# Side-chain replacements in an antibody Fv designed against an AlpA family protein

The target was an AlpA family phage regulatory protein from Acinetobacter.

Target sequence: MSGPYLKTTEVGQRYGGVSGRTLHRWQQTRDFPKPAISYRGGASLWKIEDLEDWEQKQFTQLGTA

Starting Fv, with heavy and light chains each numbered sequentially: VH: QVQLVQSGAEMKKPGASVKVSCKASGYTFTKHVIHWVRQAPGQGLEWMGWINPSNGLTNYAQKFQDWVTMTRDTSINTAYMELRLRSDDTAVYYCARNSPENIADALGDWGQGTLVTVSS VL: DIQMTQSPSFLSASVGDRVTITCRASQGVSSELAWYQQKPGKAPKLLIYAASSLYRGVPSRFGGSGSGTEFTLTISSLQPEDFATYYCQQVDEEPFTFGPGTKVEIK

The two are predicted to dock like this:
């Protein structure tokens, strides 16, 4: 299912095969977006738009030497 | 170019504290986490923890939880690691951050290391 | 904590040899594994991230593979500047533990 949302495993695959633990940690360490939808005991879903926005900020922060 | 420049070697006694500095340049300091890693003479690498310079949030390896304090001063782009020393804490202490070119949490940029010698 | 092991601990090789170093994690770390090279008196240098991705500026003779619990670093044709100690590190779960190292020496 390729909608505007990705589940945790799909998000992990987008970033080189990282785990959900890493995605959660990045919220504290890299300003990674929180899931747009999160169920207790269930799946977390991210908006692709939020991931793309975060990616732009990451590359902008590569900054000048 | 990214640089992490650390303070000079220290000689201390058990029970004293040491505060190692790590001055960052060549990137936006508050946008990247700083890790601290140590290496005892002739031994391997040991991860100690990280600090997020934007808000001061830290996470320490449990082994160091009661012994280490990581801080930063964003006005001078400098991270600090302070350790209350025991006799087995002789090591080179490194600061490091991930390179912006990799999304994974690998450590692409390292300081030169600071030797801390603990002798009684 | 995730325990990391490396084999061999020591490796004696000649220039031009193919070298393979193995790293094992006590639990799965997905592809979240890095490889570093360290020479005496120097800070470690990143070689490989995300198990198989070559860090910029690293010669193409270095390669990484694996996922889960078993990973390899390969040097396809050993050069004089490759004699060093090599460390793996998992970056999946804190503490981000390193392997004990593999020293590659001149035969």
């Amino acid at each position: 299912m390729s909608g505007p949302y990705l589940k945790t495993t799909e998000v992990g695959q987008r970033y080189g095969g990282v785990s959900g633990r890493t995605l959660h940690r990045w919220q504290q360490t890299r300003d990674f977006p929180k899931p747009a939808i999160s169920y207790r005991g269930g799946a977390s879903l991210w908006k692709i738009e939020d991931l793309e926005d975060w990616e732009q900020k990451q590359f902008t922060q590569l900054g000048t030497a | 170019q990214v640089q992490l420049v650390q303070s000079g070697a220290e000689m201390k006694k058990p029970g004293a504290s040491v505060k190692v500095s790590c001055k960052a340049s060549g990137y936006t300091f508050t946008k990247h986490v700083i890790h601290w890693v140590r290496q005892a003479p002739g031994q391997g690498l040991e991860w100690m923890g990280w600090i997020n310079p934007s808000n001061g949030l830290t996470n320490y390896a449990q082994k160091f939880q009661d012994w280490v304090t990581m801080t930063r001063d964003t006005s001078i782009n400098t991270a600090y690691m302070e350790l209350r020393l025991r006799s087995d804490d002789t090591a080179v202490y490194y600061c490091a951050r991930n390179s912006p070119e990799n999304i994974a949490d690998a450590l692409g940029d390292w300081g030169q290391g600071t030797l801390v010698t603990v002798s009684s | 904590d995730i325990q990391m092991t490396q084999s061999p601990s020591f490796l004696s090789a000649s220039v031009g040899d193919r070298v393979t170093i193995t790293c094992r994690a006590s639990q799965g770390v997905s592809s979240e594994l890095a490889w570093y090279q360290q020479k005496p008196g120097k800070a470690p240098k990143l070689l490989i991230y995300a198990a198989s991705s070559l860090y910029r500026g690293v010669p193409s003779r270095f390669g990484g593979s694996g996922s889960g619990t078993e990973f390899t670093l390969t040097i396809s044709s050993l050069q004089p500047e490759d004699f060093a100690t090599y460390y793996c590190q998992q970056v999946d779960e804190e503490p981000f533990t390193f392997g004990p190292g593999t020293k590659v020496e001149i035969k």

All structures and outcomes described here were computed predictions, and none was measured in the laboratory.

## The heavy loops around target R30 and their neighbours

The first variant, heavy N98R, was predicted to strengthen binding. The asparagine in CDR-H3 had only grazed target R30, whereas the arginine lay against it. This brought like charges close together, but the packing offered by the longer side chain may have outweighed the repulsion. The variant became the working design.

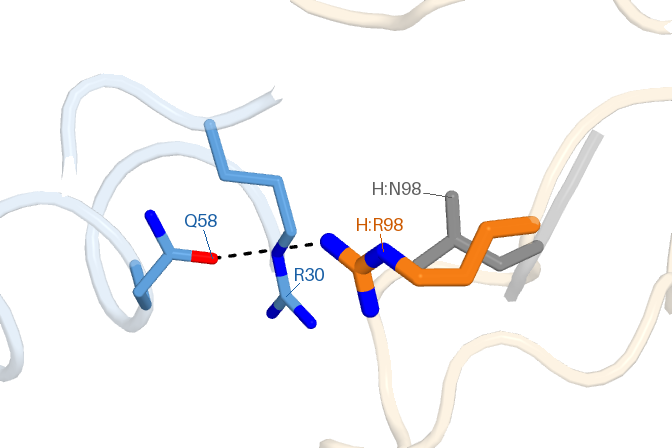
Heavy N98R is shown with target R30 and Q58, with the old side chain in gray, the new one in orange and target residues in blue. In every panel, a dashed line is a polar contact in that particular model; the discussion ignores those that don't recur across predictions.

Heavy N52Q with heavy E101V was expected to hurt. Heavy Q52 kept the asparagine's hydrogen bond to the backbone of target Q28 and also bonded to that of T29. Heavy position 101 exchanged a faint contact with target L62 for packing against Q58 and a backbone hydrogen bond to R30. However, heavy I103 came away from target W26 and W54, and heavy D105 lost its salt bridge to target R30. These losses probably outweighed the gains, and the pair was dropped.

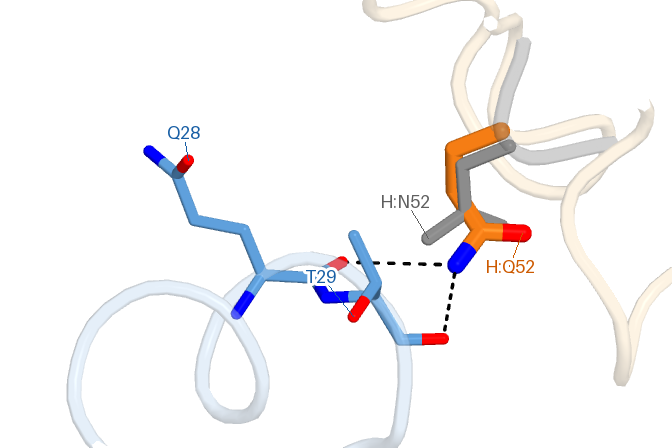
Heavy N52Q is shown with target Q28 and T29.

Heavy I103E was predicted to weaken binding greatly. The isoleucine had rested against target Y15, W26 and W54 while its backbone hydrogen-bonded to R30. With glutamate, the complex could not be modelled reliably, which suggested that this aromatic patch was a poor setting for a charged group. The isoleucine stayed.

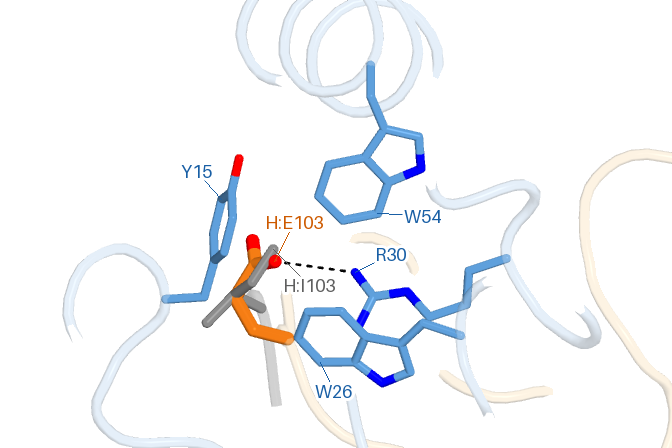
Heavy I103E is shown with target Y15, W26, R30 and W54.

A variant combining heavy V33A and light E32F was predicted to bind far more weakly. Heavy V33 had packed against target T29, while light E32 had lain against target V18 and T22 and hydrogen-bonded to S19 and T22. Alanine offers less packing surface and a phenyl ring cannot make those bonds, but no dependable structure emerged to show which mattered. Neither replacement was kept.

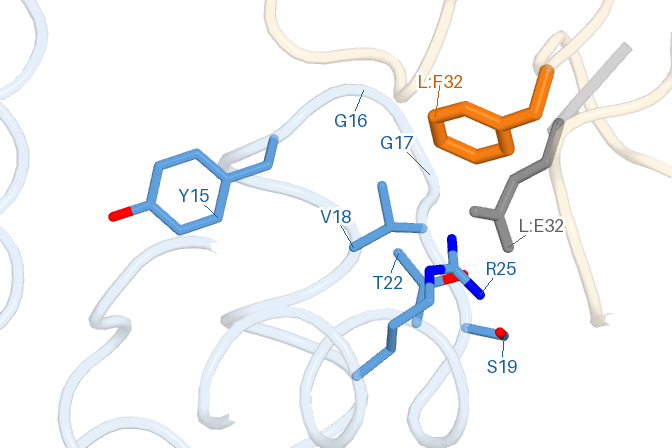
Light E32F is shown with target residues including V18, S19 and T22.

Heavy S54K together with heavy N102T was expected to help. Neither original residue had held a consistent contact with the target. The new lysine in CDR-H2 formed a salt bridge with target D31, while the threonine only brushed target R30. The charge pair was the more obvious explanation, although the replacements were never tested separately. Both entered the working design.

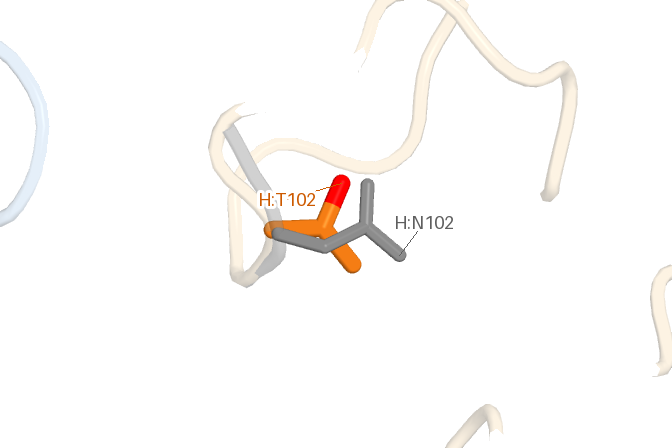
Heavy N102T is shown, with no target residue near enough to be drawn.

## The light loops and CDR-H3 along target S19 to R30

Pairing heavy R98W with light V91K was predicted to weaken binding sharply. The tryptophan still packed against target R30, and light position 91 kept its backbone hydrogen bond to target R25, but the salt bridge from heavy D105 to target R25 disappeared. The lysine may have disturbed that charge pair, or the bulky ring may have shifted CDR-H3. The variant was set aside.

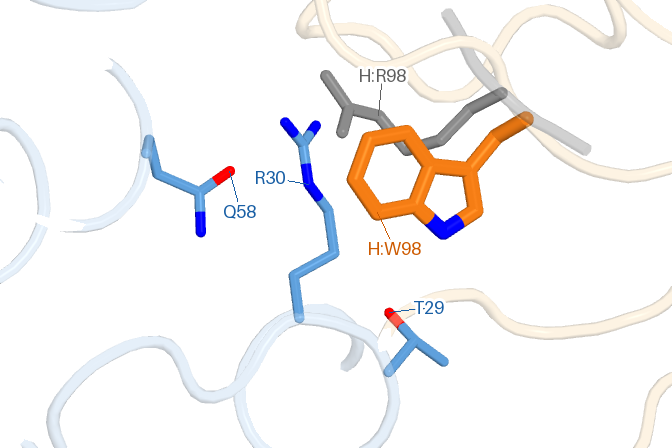
Heavy R98W is shown with target T29, R30 and Q58.

Light E94R was expected to hurt considerably. The glutamate had lain against target R25, which the arginine scarcely reached, and heavy I103 also lost its packing against target W26. Reversing the charge beside a target arginine plausibly turned attraction into repulsion, so light E94 remained.

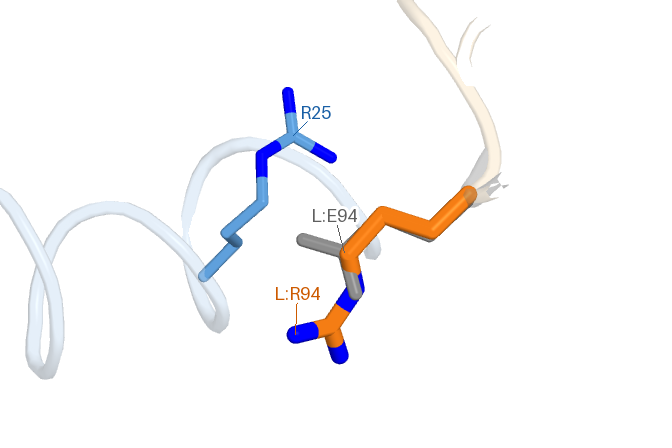
Light E94R is shown with target R25.

With light E32I, the Fv was predicted to bind much more weakly. Isoleucine preserved the packing against target V18 but gave up the hydrogen bonds to S19 and the contacts with T22. Light D92 gained a hydrogen bond to target T22, yet heavy I103 separated from target W26 and W54, and heavy D105 lost its hydrogen bond to target W26. Hydrophobic contact alone seemed unable to replace the carboxylate, whose bonds may have helped to seat both chains. The glutamate was retained.

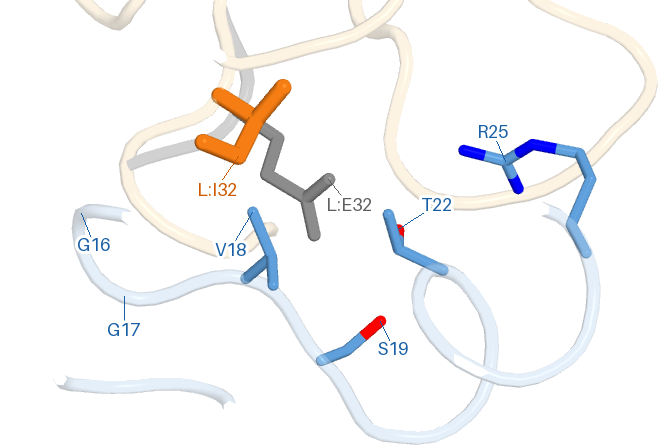
Light E32I is shown with target residues including V18, S19 and T22.

Heavy L57M with light D92T left predicted binding essentially unchanged. Methionine packed against target Q28 as leucine had. The threonine lost the aspartate's hydrogen bond to target S19 and salt bridge to R21, but kept the backbone hydrogen bond to R25 and added one to T22. Packing also lapsed between light E32 and target T22, and between light E94 and target R25. The contacts did not fully explain why these losses cost so little, and the working design stayed as it was.

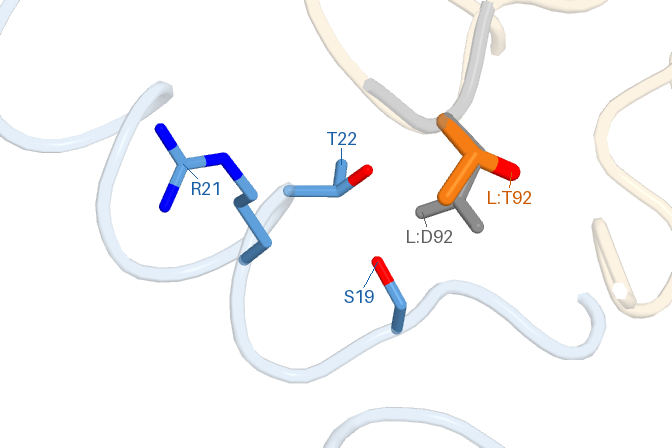
Light D92T is shown with target S19, R21 and T22.

The reversion heavy R98N was predicted to weaken binding. Asparagine again made only marginal contact with target R30, the backbone hydrogen bond to that residue passed from heavy I103 to heavy A104, and light E94 no longer packed against target R25. This supported the inference that the arginine's reach was useful despite its charge, and heavy R98 was kept.

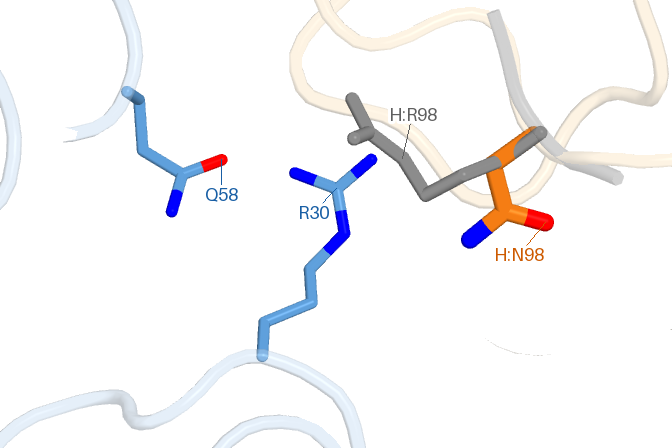
Heavy R98N is shown with target R30 and Q58.

Heavy D105F combined with light D92E was expected to hurt severely. Heavy D105 had formed salt bridges with target R25 and R30, and had both packed against and hydrogen-bonded to W26. Light D92 had engaged target S19, R21 and R25. The variant yielded no trustworthy arrangement of the complex and was discarded. Removing the charge between the target arginines seemed a likelier cause than lengthening the light chain's acid, although neither change was made alone.

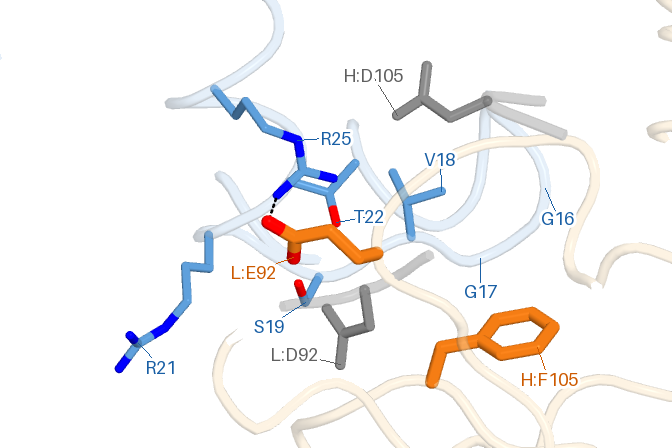
The variant with light D92E and heavy D105F is shown with target residues including S19, R21, T22 and R25.

## The flanking loops and their links to the centre

The variant carrying heavy L57K and light S30L was predicted to bind more tightly. Lysine, with an amino group at the end of its hydrocarbon chain, maintained the packing against target Q28 and added a hydrogen bond to it. In CDR-L1, leucine traded the serine's hydrogen bond to the backbone of target G17 for packing across G17, V18 and S19. Either change could have supplied the gain, and both were carried forward.

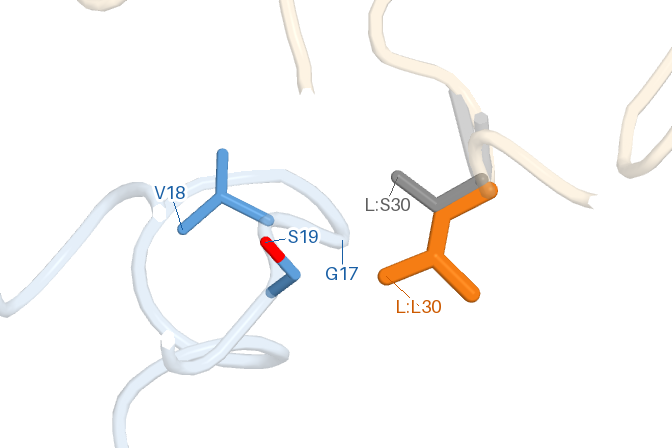
Light S30L is shown with target G17, V18 and S19.

Heavy K57L with light D92S was predicted to weaken binding. The restored leucine packed against target Q28 without the hydrogen bond. The serine kept only the backbone bond to target R25, losing the aspartate's interactions with S19 and R21, and light E32 ceased to pack against target T22. Polar contacts were thus removed on both chains, so the cost could not be assigned to either. The pair was not adopted.

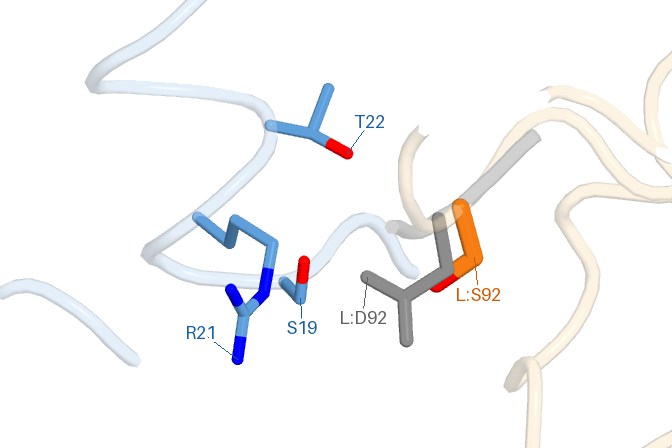
Light D92S, made alongside heavy K57L, is shown with target S19, R21 and T22.

Heavy G26Q and heavy A104V were together expected to hurt. The glycine had skimmed target G63, T64 and A65, whereas glutamine found no lasting partner. The valine extended the alanine's slight contact with target R30 to V18 and W26, but its neighbours suffered: heavy I103 left target W54, and heavy D105 lost its packing against target W26 and its salt bridge to R30. A branched side chain may have crowded this part of CDR-H3, though it was not tested alone. Both original residues stayed.

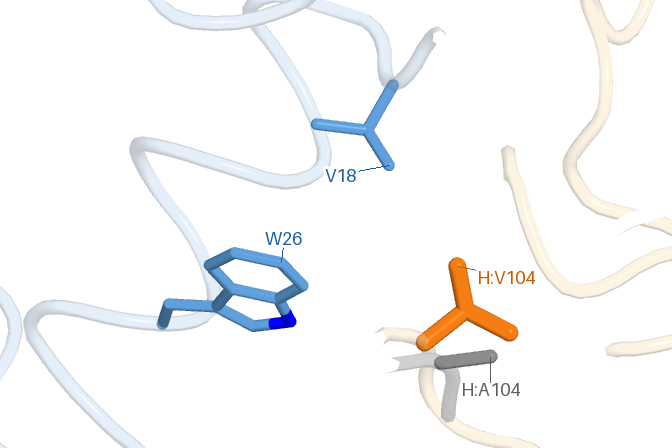
Heavy A104V is shown with target V18 and W26.

An Fv with heavy H32Y and light D92S was predicted to bind more weakly. Tyrosine just reached target L62, where histidine had made no regular contact, and heavy R98 gained a hydrogen bond to target Q58. The serine kept the backbone bond to target R25, but lost the bond to S19 and offered R21 a hydrogen bond in place of a salt bridge. Light E32 again lost its packing against target T22. The missing negative charge may have contributed, and the working design was unchanged.

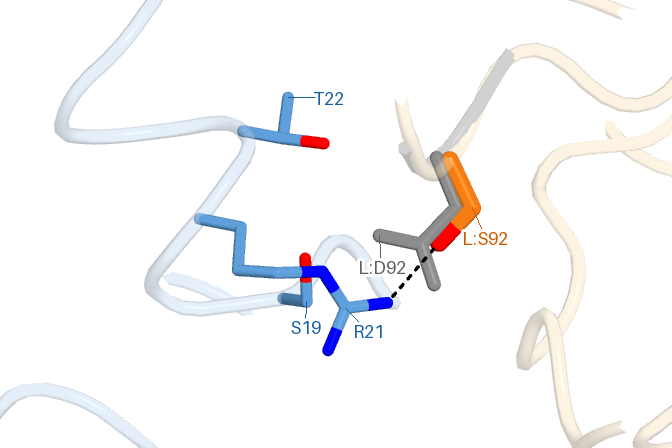
Light D92S, made alongside heavy H32Y, is shown with target S19, R21 and T22.

## The interface as a whole

The best design carried heavy S54K, L57K, N98R and N102T, together with light S30L. It was predicted to bind far more tightly than the starting Fv, and its interface was modelled with moderate confidence.

Final sequence: VH: QVQLVQSGAEMKKPGASVKVSCKASGYTFTKHVIHWVRQAPGQGLEWMGWINPKNGKTNYAQKFQDWVTMTRDTSINTAYMELRLRSDDTAVYYCARRSPETIADALGDWGQGTLVTVSS VL: DIQMTQSPSFLSASVGDRVTITCRASQGVLSELAWYQQKPGKAPKLLIYAASSLYRGVPSRFGGSGSGTEFTLTISSLQPEDFATYYCQQVDEEPFTFGPGTKVEIK

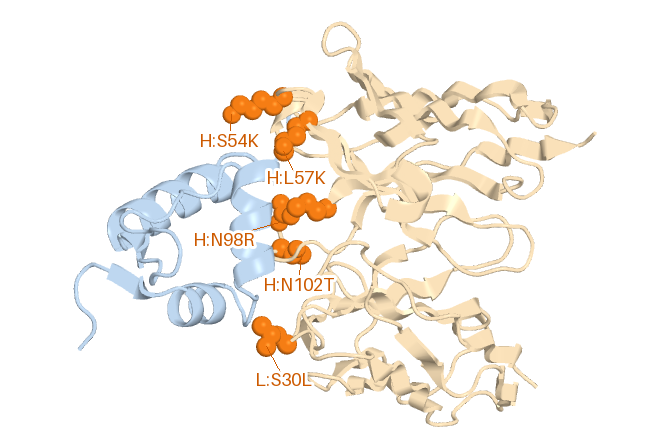
The final complex is shown with the target in pale blue, the binder in pale orange and the side chains that differ from the start as orange spheres.

At the centre, the predictions favored a hydrophobic side chain at heavy 103 against target Y15, W26 and W54, an aspartate at heavy 105 between target R25 and R30, and an arginine at heavy 98 lying along target R30. On the light chain, they favored a hydrogen-bonding glutamate at position 32 facing target S19 and T22, and an acidic stretch at light 92 to 94 facing target R21 and R25. The case for light D92 was less firm, since it was never changed alone and threonine was tolerated in one pairing.

Around this centre, heavy V33 and W50 packed against target T29, and heavy N52 bonded to the backbone of target Q28. The favored additions were lysines at heavy 54 and 57, reaching target D31 and Q28, and a leucine at light 30 covering target G17 to S19, each supported only as part of a pair. The predictions argued most clearly against a negative charge in the aromatic patch, a positive charge at light 94 and a nonpolar residue at light 32. They also disfavored new contacts gained at the expense of those made by heavy I103 and D105.